A helix-borne phenylalanine, flanked by isoleucines and a leucine, marked the site on our target, a KTSC domain-containing protein from Gracilibacillus. The binder was an antibody Fv. Every structure and binding verdict you will meet here came from computation, with nothing measured.

The target: MMKTTTFNRQLWELNSFDSISYDKEKKLLCIYFFNGITLEFHSISEEIIFQFILETNKEGFIEERLKTTFPFHEVTCPSSVHLNM

The starting antibody: VH: EVQLVESGGGLVQPGGSLRLSCVASGLTFNNLLMSWVRQAPGKGLEWVSAIIISRGNTYYSDSVKGRFTISRDSSMNTLYLQMDSLRVEDTAVYFCARIVVASSKTSSGQLSVKMYWGQGTLVTVSS VL: QSVVTQPPSVSAAPGQKVTISCSGGSFKEDLFGVSWYQQLPGTAPKLLIYDNSKRPSGIPDRFSGSKSGTSATLDITGLQTGDEADYYCGTFDASNMNWVFGGGTKLTVL

Numbering ran sequentially along each chain. That phenylalanine, target F50, met heavy V101, heavy V113 and light F32. Heavy L111 lay against target Y22, E46 and I49, while light S95 and N96 hydrogen-bonded to target N8. We compared each variant with the baseline, the best design up to then.

## Variant 1

Introduced together, heavy G109Y and light A94V were a large setback for predicted binding. Both small residues had only grazed the target. Now the CDR-H3 tyrosine rested on target E47, and the CDR-L3 valine on T5 and I53. But heavy Q110 lost target K3 and K24, and heavy L111 lost Y22, both backbones bonding to E46 instead. The added bulk may have displaced CDR-H3.

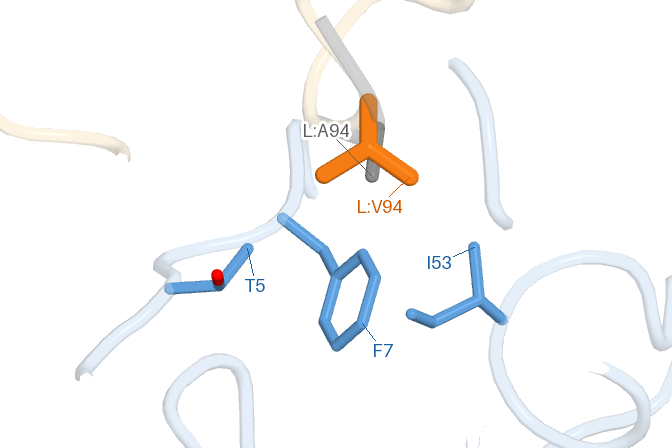
Light A94V beside target T5, F7 and I53, with the old side chain gray, the new one orange and target residues blue. Only one of the repeated predictions is pictured each time, with dashes for its possible hydrogen bonds; the discussion ignores those that don't recur across predictions.

## Variant 2

With heavy N57R, S104Y and T106R, affinity was estimated to fall far below the baseline's. In CDR-H2, R57 kept the contact with target T56 and added a hydrogen bond to the backbone of L11. In CDR-H3, neither new residue held a steady contact, and heavy S104's links to target K24 and E46 vanished, a plausible source of the loss.

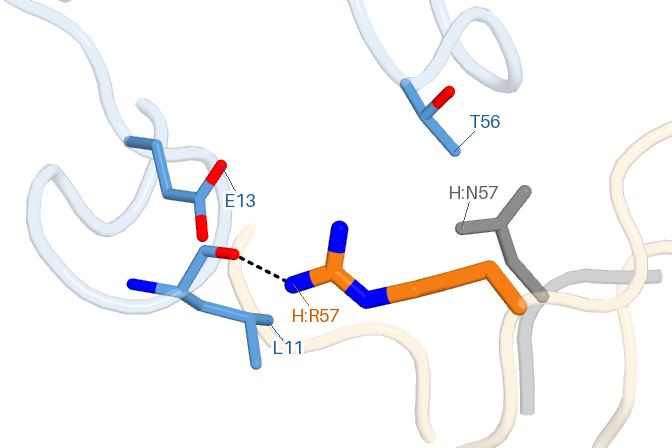
Heavy N57R with target L11, E13 and T56.

## Variant 3

The predicted consequence of light L31T was greatly weakened binding. This CDR-L1 leucine had packed against target K3, T5 and I53; threonine offered just a hydrogen bond to T5. Heavy Q110 also lost target K3, and light S95 lost a bond to N8. A short polar side chain apparently could not replace leucine's nonpolar reach.

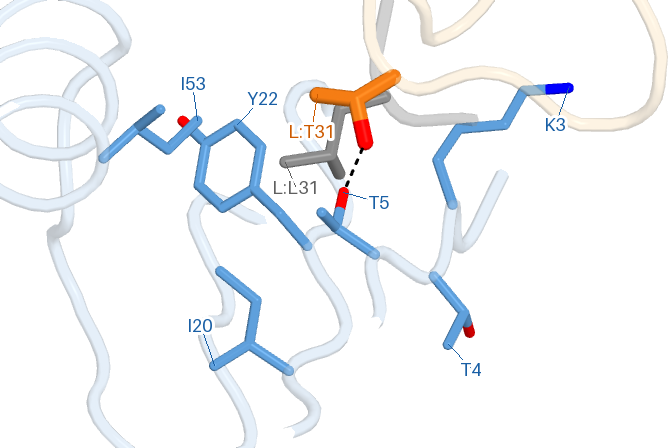
Light L31T among target K3, T5, Y22 and I53.

## Variant 4

Heavy S112A improved modelled binding and became the baseline. The CDR-H3 serine had brushed target K24, whereas alanine brushed F50. Nearby, heavy S104 gained a hydrogen bond to target K24, and heavy L111 gained packing against F50. Removing the hydroxyl perhaps helped by letting the loop settle.

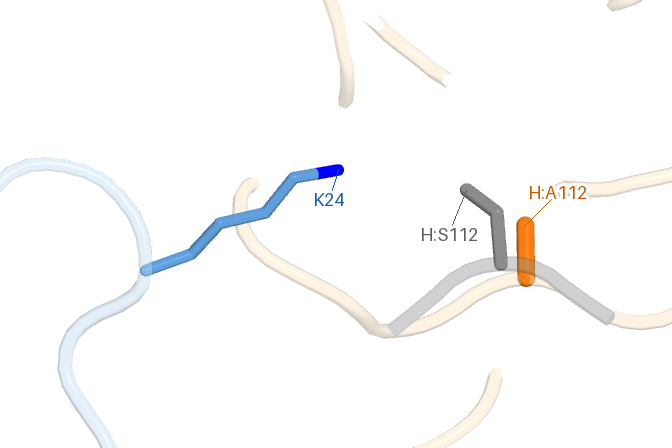
Heavy S112A near target K24.

## Variant 5

For heavy Y59V with light L31N and A94F, estimated affinity was far below the baseline's. Heavy Y59, in CDR-H2, had covered target L11, light L31 had met T5 and I53, and light A94 had sat lightly by F7, W12 and I53. The variant could not be placed reliably, so its contacts explained nothing, though losing leucine echoed variant 3.

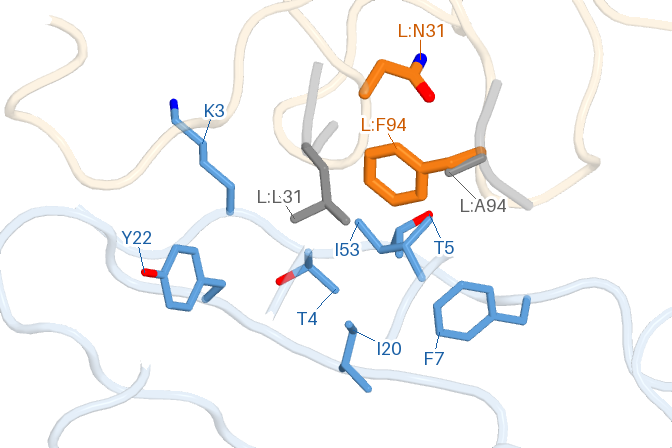
Light L31N and A94F, laid onto the earlier design's pose, near target T5, F7 and I53.

## Variant 6

Heavy V101F and light K28E strengthened predicted binding, and both were carried forward. In CDR-H3, valine had reached only target F50; phenylalanine spanned F50 and L54, although heavy L32 and V113 let go of F50. In CDR-L1, the previously unengaged position 28 bonded through its backbone to target K3. Broader hydrophobic cover and removing a positive charge near that lysine could each have helped.

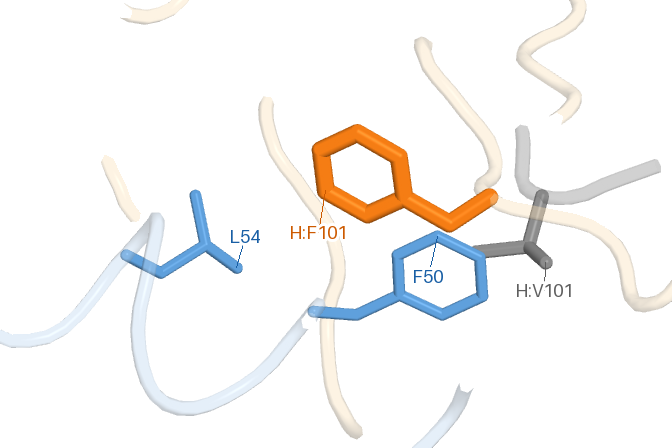
Heavy V101F against target F50 and L54.

## Variant 7

Heavy A102V was a neutral change for predicted binding and was not kept. The CDR-H3 alanine had skimmed target E46 and F50, and valine merely skimmed F50. The extra carbons seemed to find little to bury.

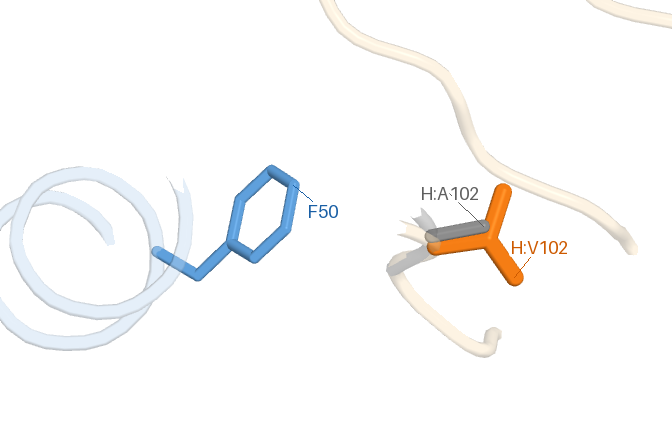
Heavy A102V beside target F50.

## Variant 8

The affinity of heavy F101S with light E28Y was estimated to be lower than the baseline's. Serine still met target F50 but missed L54, and tyrosine gave up the backbone bond to K3. Heavy L32 and V113 returned to target F50, apparently without compensating. Both gains of variant 6 were undone together, so their shares stayed unknown.

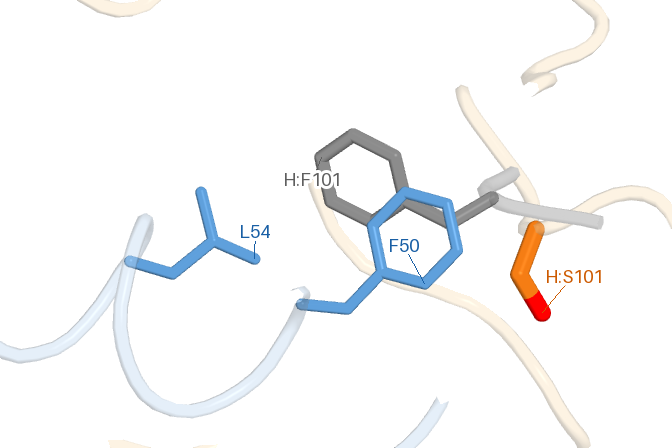
Heavy F101S with target F50 and L54.

## Variant 9

The modelled consequence of heavy Q110E, heavy L111I and light A94L was weakened binding. Yet the glutamate added a salt bridge to target K3, the isoleucine traded E46 for I49, and the leucine packed against F7 and I53. Meanwhile, light F32 lost target F50, and light K67 came close to the similarly charged K3. Those costs may have outweighed the gains.

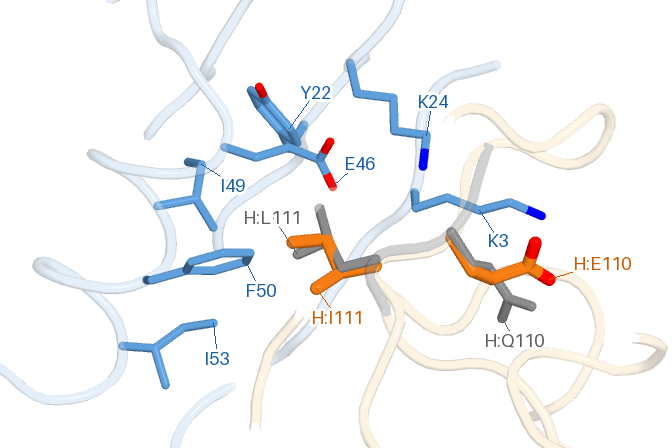
Heavy L111I and Q110E among target K3, Y22, K24, I49 and F50.

## Variant 10

On its own, heavy L111Y was a major setback for predicted binding. Tyrosine met the same target residues as leucine: Y22, E46 and F50. The damage appeared around it, as heavy Q110 lost target K3 and K24, and light L31 lost K3. The larger ring probably pushed its neighbors out of position.

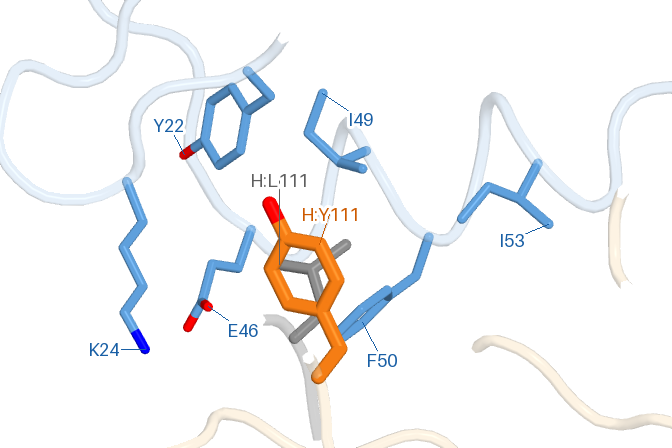
Heavy L111Y against target Y22, E46 and F50.

## Variant 11

With heavy N31R and N57S, estimated affinity stayed close to the baseline's, and neither swap was kept. Position 31 in CDR-H1, by then unengaged, gained a salt bridge to target E47, while serine loosened the contact with T56. The effects may have cancelled, or both may have been small.

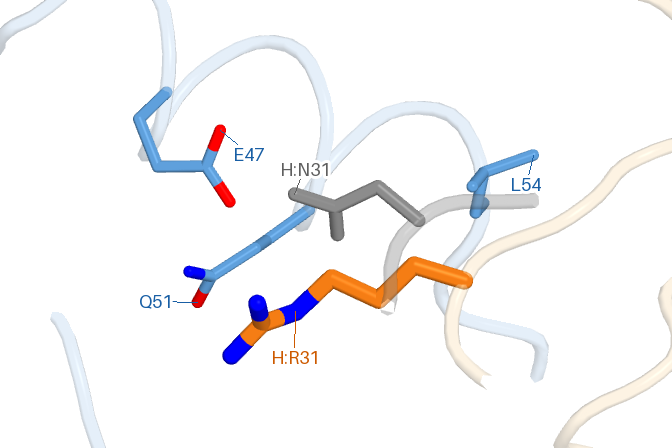
Heavy N31R near target E47, Q51 and L54.

## Variant 12

Heavy V113A with light D30G and M97L gave stronger predicted binding and a new baseline. Heavy position 113 had no steady contact before or after, light position 30 still grazed target K3 and T4, and CDR-L3's leucine lay against W12 as methionine had. Elsewhere, heavy R55 gained packing on target T56, and light S95 on F7. The fit may have eased, but no single swap could claim the credit.

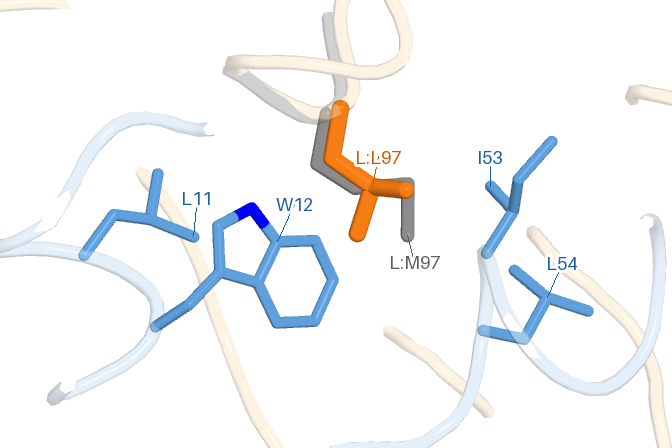
Light M97L among target L11, W12, I53 and L54.

## Variant 13

Introduced together, heavy F101I and light G30P set predicted binding far back. Isoleucine still reached target F50 and L54, and proline brushed only K3. However, light E28 and heavy S108 lost their backbone bonds to target K3, and heavy R55 slipped off T56. Proline may have distorted CDR-L1, though losing the aromatic ring could also have mattered.

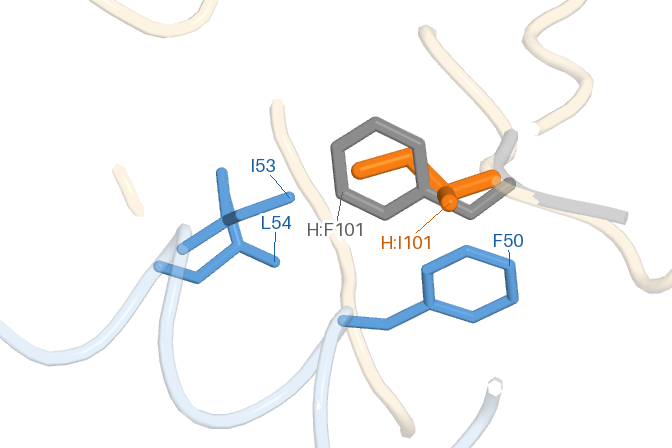
Heavy F101I with target F50, I53 and L54.

## Variant 14

The light D51N variant's affinity was estimated to be about the baseline's, so aspartate stayed. Either residue at this CDR-L2 position made only glancing contact with target K24, suggesting that the charge contributed little.

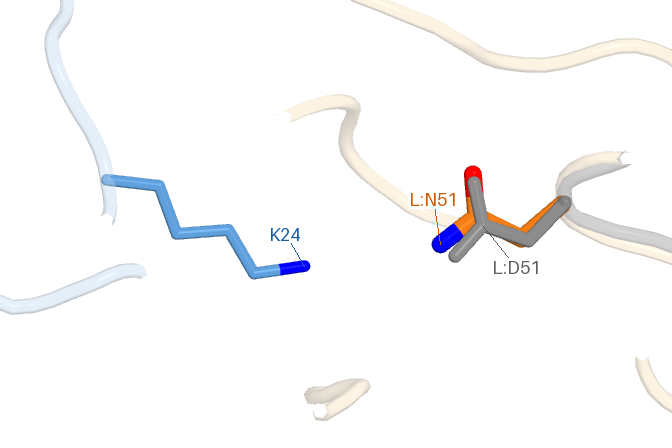
Light D51N near target K24.

## Variant 15

Heavy Y59Q, heavy L111F and light F92L weakened modelled binding and were discarded. Glutamine still met target L11, and phenylalanine added I49 to leucine's contacts, but light position 92, in CDR-L3, lost its faint touch on I53. Heavy F101 and light L31 gained target I53, while light A94 lost it, light F32 lost F50 and light S95 lost F7. The packing seemed reshuffled to no advantage.

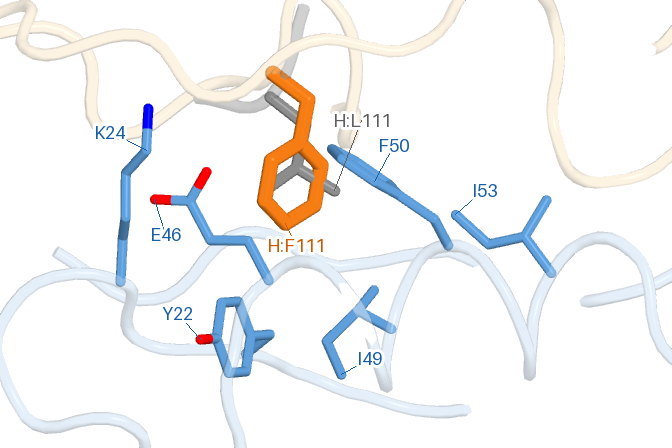
Heavy L111F among target Y22, E46, I49 and F50.

## What the target wanted

The best design was variant 12, carrying heavy V101F, S112A and V113A with light K28E, D30G and M97L. It was predicted to bind far better than the start, with a confidently modelled interface.

Its sequence: VH: EVQLVESGGGLVQPGGSLRLSCVASGLTFNNLLMSWVRQAPGKGLEWVSAIIISRGNTYYSDSVKGRFTISRDSSMNTLYLQMDSLRVEDTAVYFCARIVFASSKTSSGQLAAKMYWGQGTLVTVSS VL: QSVVTQPPSVSAAPGQKVTISCSGGSFEEGLFGVSWYQQLPGTAPKLLIYDNSKRPSGIPDRFSGSKSGTSATLDITGLQTGDEADYYCGTFDASNLNWVFGGGTKLTVL

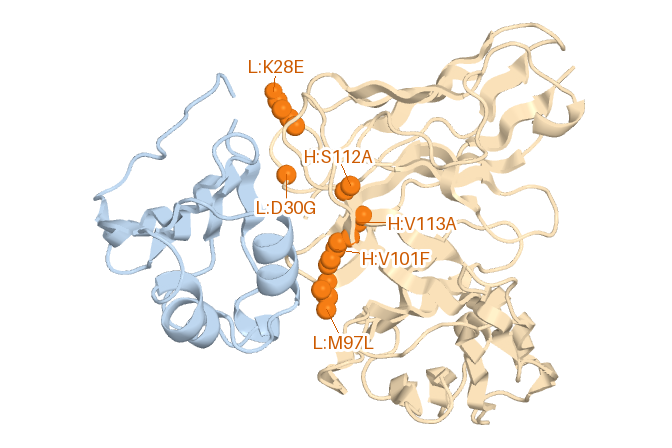
The final complex, with the target pale blue, the binder pale orange and side chains changed from the start as orange spheres.

So what should you take away? The predictions favored hydrophobic cover over target F50, I53 and L54, from phenylalanines at heavy 101 and light 32. They favored leucine at heavy 111 against target Y22, E46 and F50, leucine at light 31 along K3 to T5, and alanine at heavy 112.

Around that core, the favored design kept backbone hydrogen bonds from heavy S104, S108 and Q110 and light E28 to target K3 or K24. Small polar side chains at light 95 and 96 held target N8, light L97 covered W12, and heavy R55 paired with E55.

The predictions argued against tyrosine at heavy 111 and threonine at light 31. Larger residues at light 94 and proline at light 30 were suspect too, though tested only alongside other swaps. Variants with new salt bridges brought no predicted gain; preserving the fit of the surrounding loops appeared to matter more.